# Side-chain swaps in a nanobody designed against an IrrE N-terminal-like domain-containing protein

The target was an IrrE N-terminal-like domain-containing protein.

Target sequence, possibly a single domain: MKIPNKVKVGAIDYDVEMKPFIEANGSRNYQGACEYTKTEISILEDISEERKQDTFIHELTHAIFYEAGFEDQDEDVINRIGKVLHQVIEDNDFK

Starting nanobody, numbered sequentially: QVQLQESGGGLEQPGGSLRLSCATSGVTSTALYMGWYRQAPGKQRELVATFTISGRAEYADFVEGRFTISRDNAKNTVYLQMNGLRPEDTAVYYCHAVFLSDSPHKNDEYWGQGTQVTVSS

Predicted structure:
């Protein structure tokens, strides 16, 4: 799939940015991030395109849960749903 | 077991130079990032310099061109050449490395034990 530079999630447009570093809470060990207040999804630029796609869907899944009203999110749930969502998007044609 | 081992710290005069080294063991892959943080007494740990696998370097503003980071990707080793040392550079310097993980969200992060740099006349 092609990673867009902007994605609408509910009524909110999220910017999708490739970054050399992703820092949160004093750590740079992130491969991706979803920042709800900035409406931004960040993806680490120094990884393969296939890994960028996996990361994008993971962070998009966070945005979907947040915009659906789930304030606290379990990373295991996000990982499991995100993997299936990625397969659904890749193996199907929706337009 | 991934381990980071710093060396090259010590006592130096203002205006002097030191070269820090950090060697990685226990891993066969190349780090996504390697770099240096420092922590002075009573202060929070802060970034000094970092170097990506693609050759991109980032320096904290306080470095002011005095330090140079370099990397040997084949050996997963990072160096920090510190010139024009000042008393405010006194701190414990920590090696930092991040390796790609199977997670789409977080990578594997490692820290060294630190090496003391002291600048006083």
């Amino acid at each position: 799939m092609k990673i867009p530079n902007k994605v609408k999630v509910g009524a909110i447009d999220y910017d999708v940015e490739m970054k050399p570093f992703i820092e949160a809470n004093g750590s740079r060990n992130y491969q991706g991030a979803c920042e709800y207040t900035k409406t931004e999804i960040s993806i680490l630029e120094d990884i393969s395109e296939e890994r960028k796609q996996d990361t994008f869907i993971h962070e998009l899944t966070h945005a979907i849960f947040y915009e659906a009203g789930f304030e606290d999110q379990d990373e295991d749930v996000i990982n499991r749903i995100g993997k299936v969502l990625h397969q659904v998007i890749e193996d199907n044609d929706f337009k | 077991q991934v381990q980071l081992q710093e060396s090259g710290g010590g006592l130096e005069q203002p205006g002097g130079s030191l070269r820090l080294s950090c060697a990685t063991s226990g891993v066969t892959s190349t780090a996504l990032y390697m770099g240096w943080y420092r922590q002075a007494p009573g202060k929070q740990r802060e970034l000094v310099a970092t170097f990506t696998i693609s050759g991109r370097a980032e320096y904290a503003d306080f470095v002011e061109g005095r330090f140079t980071i370099s990397r040997d990707n084949a050996k997963n080793t990072v160096y920090l050449q510190m010139n024009g040392l000042r008393p405010e550079d006194t701190a414990v310097y920590y090696c930092h490395a991040v390796f790609l993980s199977d997670s789409p969200h977080k990578n594997d992060e490692y820290w060294g034990q630190g090496t003391q740099v002291t600048v006083s006349s």

All structures and binding effects described here were computed, and none was measured.

## S103D, P104Y and E109D

The first candidate altered three CDR3 residues of the starting design, which served as the baseline but could not be placed reliably on the target. It ranked worse. Its placement was also uncertain, so no contacts explained the loss.

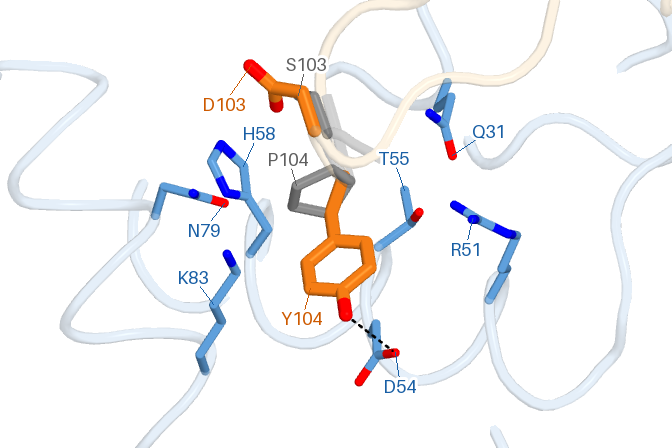
P104Y and S103D (old side chains gray, new orange) with target residues in blue, including Gln31, His58 and Asn79. Each close-up shows one of several predicted models, with close polar atoms joined by dashes; only those that persist from model to model count as bonds in the text.

## Y33R

Arginine replaced CDR1 Tyr33, whose contacts were unknown. The candidate underperformed in silico and still lacked a dependable binding mode that might have shown why.

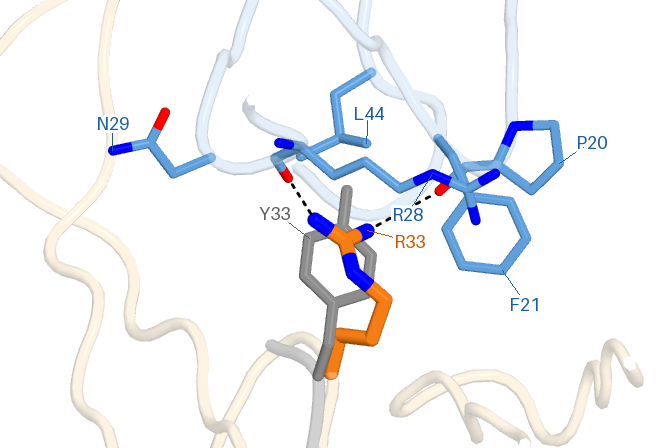
Y33R with target Pro20, Phe21 and Arg28.

## Y33L, H105R and K106L

CDR1 Tyr33 and CDR3 His105 and Lys106, none with defined contacts, were swapped together. This candidate ranked better and became the baseline.

A defined interface emerged. Binder Arg105 formed salt bridges with target Glu59 and Glu75, hydrogen-bonded to His62, lay against Tyr30 and paired its backbone with Gln31 and Gly32. Binder Leu33 met target Phe21 and Arg28, while binder Leu106 rested on Tyr30. Arginine's long, cationic side chain plausibly suited the acidic site, although no swap was isolated.

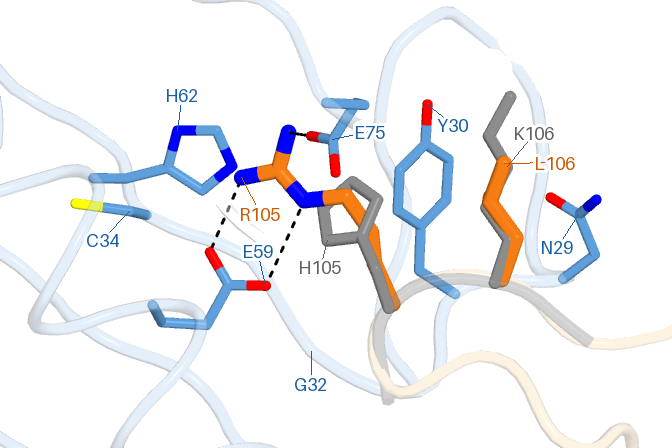
H105R and K106L with target Tyr30, Glu59, His62 and Glu75.

## E58D

CDR2 Glu58, which touched target Phe21 and formed a salt bridge with Arg28, was shortened to aspartate. The result was a predicted gain, and the swap was kept. Asp58 preserved both interactions, although binder Leu33 eased off target Arg28 and binder Asn107 lost a hydrogen bond to Asn29. The shorter side chain may have held its charge in place at a lower entropic cost.

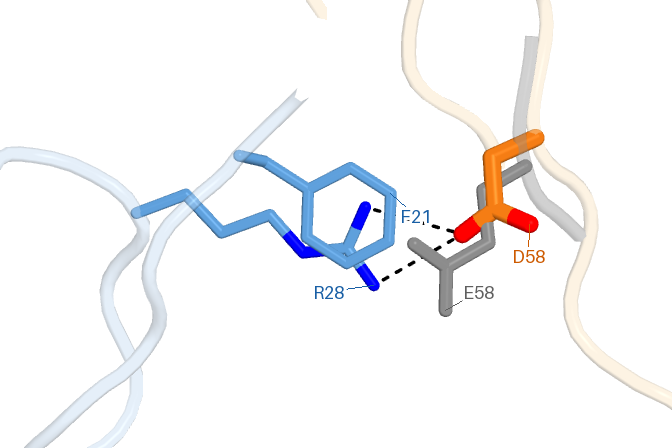
E58D with target Phe21 and Arg28.

## I53Q and P104L

CDR2 Ile53 had rested on target Asp46, and CDR3 Pro104 on target His58 and Asn79, with a backbone hydrogen bond to Thr55. Swapping both gave a candidate that scored below the baseline. Gln53 only grazed Asp46, and Leu104 met target Asp54 and His58 without the Thr55 bond. Neighboring backbone bonds to target Gln31 and Gly32 also disappeared, suggesting that proline had helped shape the loop.

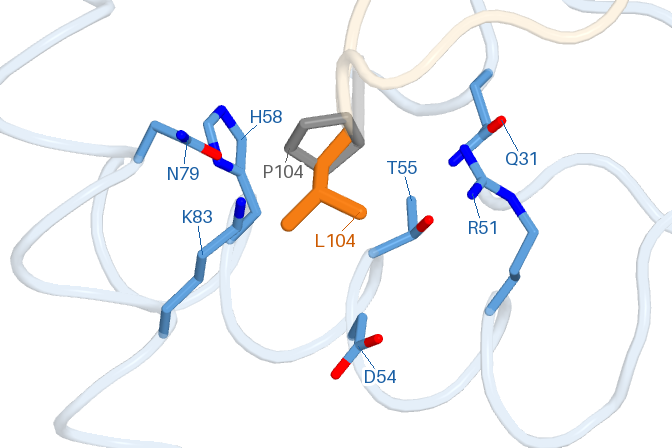
P104L with target Asp54, Thr55, His58 and Asn79.

## L33V, T50W and S54N

Binder Leu33 had brushed target Phe21 and Arg28, while CDR2 Thr50 and Ser54 hydrogen-bonded to target Arg28 and Asp46, respectively. The three swaps produced a predicted loss. Trp50 covered target Pro20, Phe21 and Arg28, and Asn54 kept the Asp46 bond, but Val33 made no lasting contact. Binder Asp58 left Phe21, perhaps displaced by the bulky indole.

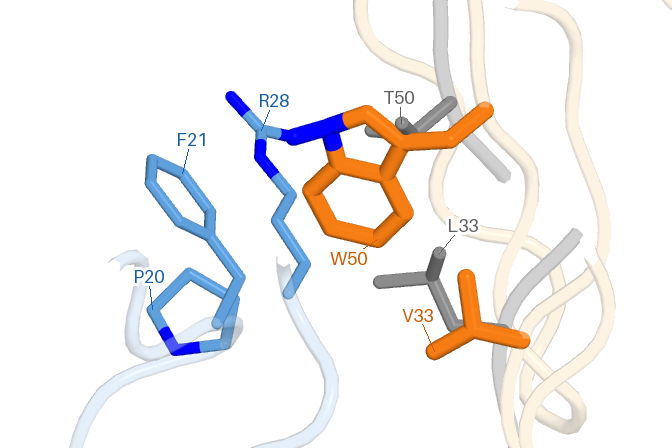
T50W and L33V with target Pro20, Phe21 and Arg28.

## T50S and R56K

These CDR2 swaps replaced Thr50, hydrogen-bonded to target Arg28, and Arg56, which lay against target Pro20. The candidate was predicted to bind more tightly and became the baseline. Ser50 settled against target Phe21, Lys56 added a salt bridge with target Glu45 while keeping Pro20, and binder Leu33 regained Arg28. A closer fit, the new charge pair or both could have contributed.

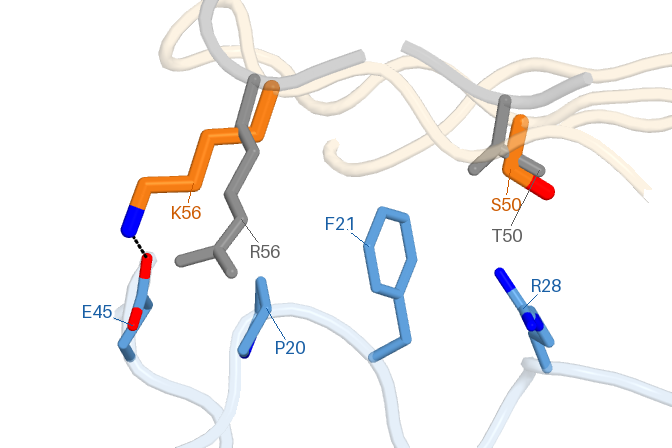
R56K and T50S with target Pro20, Phe21, Arg28 and Glu45.

## I53Y and S101I

Binder Ile53 had contacted target Asp46, and CDR3 Ser101 had made a backbone hydrogen bond with target Arg51. With both replaced, the candidate ranked far worse. Tyr53 stayed on Asp46, but Ile101 scarcely reached Arg51. Losing that bond may have outweighed new polar contacts elsewhere, including a salt bridge from binder Asp102 to Arg51.

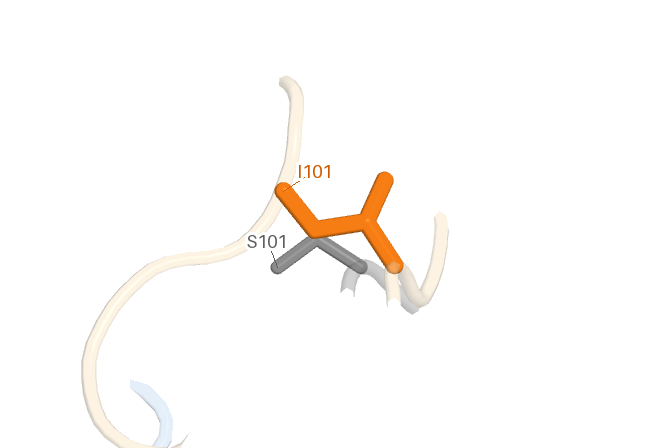
Close-up of S101I.

## K56R, S103D and L106P

In the baseline, binder Lys56 engaged target Pro20 and Glu45, binder Ser103 made a backbone hydrogen bond with Gln31, and binder Leu106 touched Tyr30. Swapping all three caused a large predicted loss. The new residues kept those partners, and some contacts were added, but binder Pro104 and Arg105 lost their backbone bonds to target Thr55, Gln31 and Gly32. Proline at 106 may have distorted the adjoining backbone.

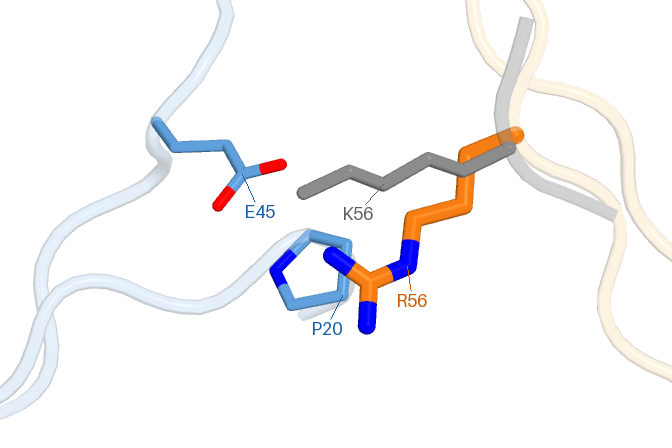
K56R with target Pro20 and Glu45.

## L106Q

Glutamine replaced CDR3 Leu106, which lay against target Tyr30. The candidate scored below the baseline, even though Gln106 kept that contact and added a hydrogen bond to Tyr30. The aromatic ring probably favored a nonpolar neighbor, and the bond may not have repaid the cost of stripping water from the amide.

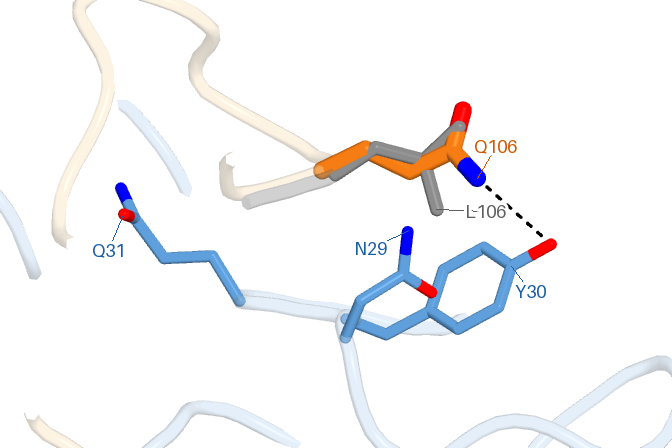
L106Q with target Asn29, Tyr30 and Gln31.

## L32I, S101Y and P104F

CDR1 Leu32 had skimmed target Leu44, Asp46 and Ile47, while binder Ser101 engaged target Arg51, and binder Pro104 engaged Thr55, His58 and Asn79. The candidate replacing them underperformed badly in silico. It could not be positioned reliably, possibly because the added aromatic rings disrupted the fit of CDR3.

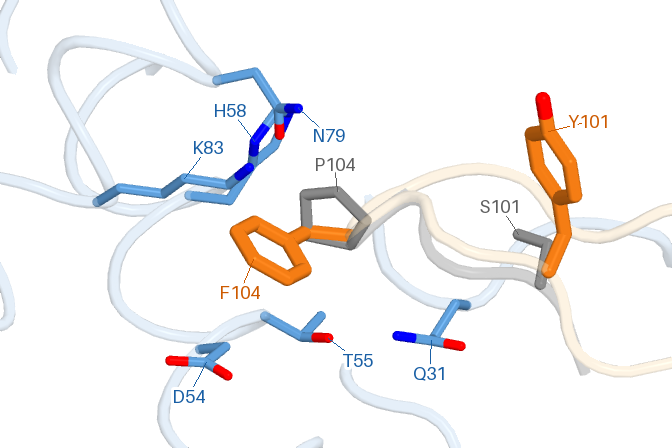
P104F and S101Y with target Gln31, Thr55, His58 and Asn79.

## S50Y, T52I and L106R

CDR2 Ser50 and Thr52 had both touched target Phe21, the latter also reaching Pro20, and binder Leu106 had rested on Tyr30. After these swaps, the candidate ranked far worse. No trustworthy complex emerged, so crowding near Phe21 and an unsuitable charge beside Tyr30 remained conjectures.

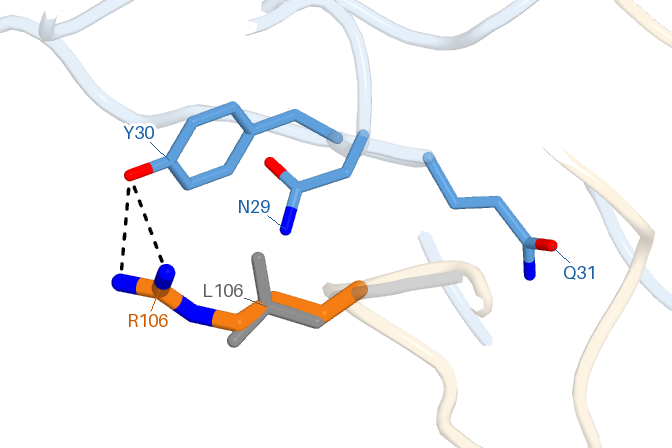
L106R with target Asn29, Tyr30 and Gln31.

## S50T, K56R and S103D

Binder Ser50 (on target Phe21) and Lys56 (on Pro20 and Glu45) reverted to their starting identities, and binder Ser103 (bonded to Gln31) became aspartate. The candidate was predicted to bind more weakly. Thr50 recovered its hydrogen bond to target Arg28, but Arg56 lacked the Glu45 salt bridge and Asp103 hardly met Gln31. Binder Leu33 and Thr52 also left Phe21, so looser packing around that ring may have contributed.

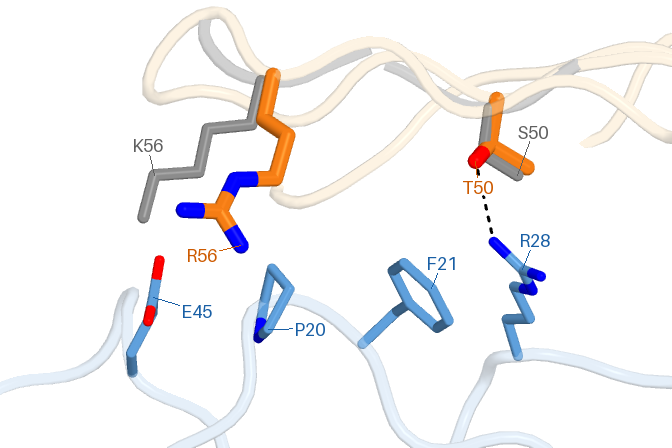
K56R and S50T with target Pro20, Phe21, Arg28 and Glu45.

## P104H, R105L and N107S

These CDR3 swaps removed Pro104 from target Thr55, His58 and Asn79, Arg105 from the site around target Glu59 and Glu75, and Asn107 from target Asn29 and Gln31. A large predicted loss followed. Ser107 kept both partners, but His104 touched only target Asp54, and Leu105 retained just the Gln31 backbone bond while leaning on His58. The missing salt bridges were a likely cause, though not an isolated one.

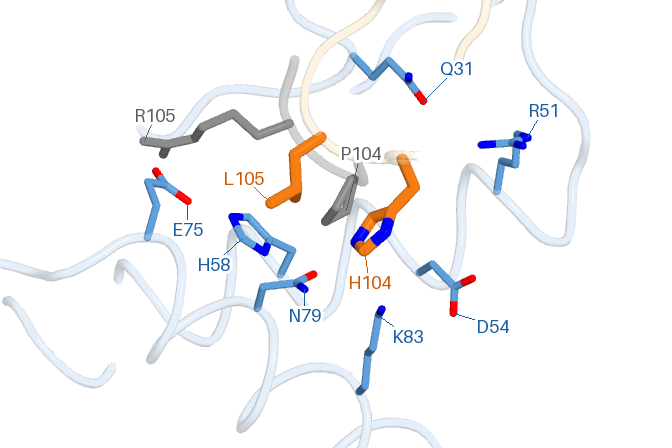
R105L and P104H with target Gln31, Asp54, His58 and Glu75.

## L32Y, S54D and L106I

Binder Leu32 had lightly touched target Leu44, Asp46 and Ile47, binder Ser54 had hydrogen-bonded to Asp46, and binder Leu106 had met Tyr30. The triple swap scored far below the baseline. Tyr32 gained contacts around target Pro20 and Leu44, and Ile106 stayed on Tyr30, but Asp54 put a negative charge beside Asp46. Repulsion plausibly contributed, as binder Ile53 also left Asp46; CDR3 lost contacts with target Arg51 and Gly32 too.

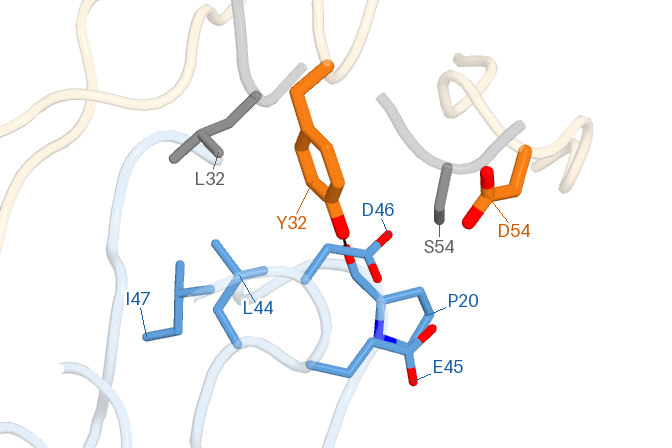
L32Y and S54D with target Pro20, Leu44 and Asp46.

## S101V

Valine replaced binder Ser101, which had a backbone hydrogen bond with target Arg51. This candidate ranked worse. Val101 only brushed target Gln31 and Arg51, and a new salt bridge from binder Asp102 to Arg51 apparently did not compensate for the lost bond.

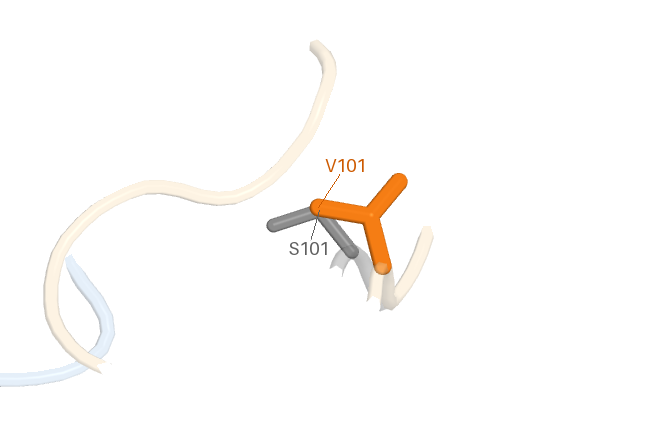
Close-up of S101V.

## S101T

The same serine, bonded to target Arg51, was swapped for threonine. The candidate ranked about level with the baseline, which was retained. Thr101 preserved the backbone bond, and binder Asp102 again paired with Arg51. Because threonine resembles valine in shape, its hydroxyl probably made the difference, perhaps by supporting the local loop conformation.

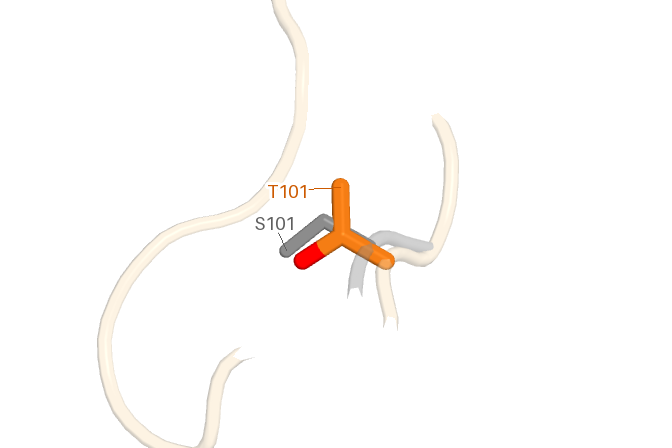
Close-up of S101T.

## S50V

CDR2 Ser50, which sat against target Phe21, became valine. The swap underperformed in silico. Val50 lost Phe21 and made only glancing contact with target Arg28, suggesting that a branched side chain fitted poorly here, consistent with the threonine candidates.

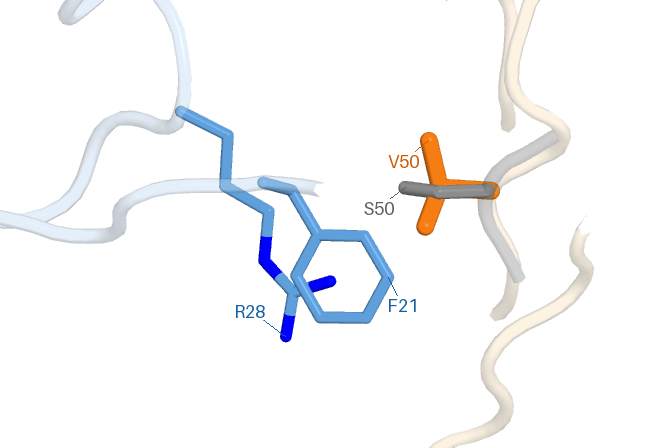
S50V with target Phe21 and Arg28.

## The final design: Y33L, T50S, R56K, E58D, H105R and K106L

The best design was the baseline established by T50S and R56K. It ranked far better than the start and had a confidently predicted interface.

Final sequence: QVQLQESGGGLEQPGGSLRLSCATSGVTSTALLMGWYRQAPGKQRELVASFTISGKADYADFVEGRFTISRDNAKNTVYLQMNGLRPEDTAVYYCHAVFLSDSPRLNDEYWGQGTQVTVSS

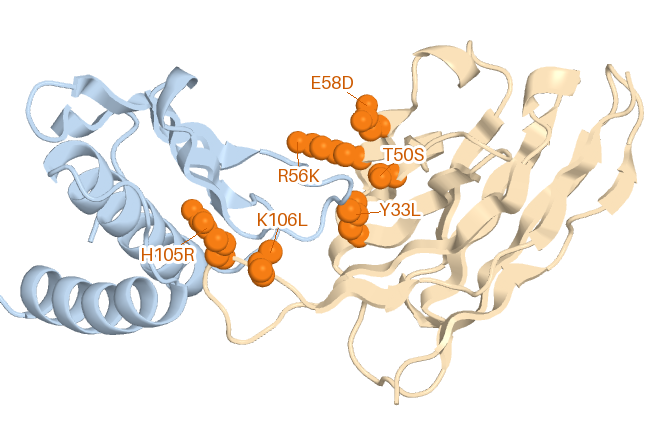
The final complex, with the target pale blue, the binder pale orange and side chains differing from the start as orange spheres.

In CDR3, the predictions favored arginine at 105 for target Glu59, His62 and Glu75, flanked by proline at 104 and by nonpolar leucine at 106 for target Tyr30. Backbone hydrogen bonds tied this loop to target Asn29, Gln31 and Gly32, and position 101 suited serine or threonine.

The other favored patch surrounded target Pro20 and Phe21 with binder Leu33, Thr52 and a small serine at 50. Complementary charges bordered it, binder Lys56 facing target Glu45 and binder Asp58 facing target Arg28, while uncharged binder Ile53 and Ser54 met target Asp46.

Single swaps argued against valine at 50 or 101 and glutamine at 106. Combined swaps argued, less certainly, against aromatic bulk at 50, negative charge at 54 or 103, proline at 106, and replacing Pro104 or Arg105. Overall, the predictions favored preserving the CDR3 backbone bonds and the packing around target Phe21 over adding contacts elsewhere.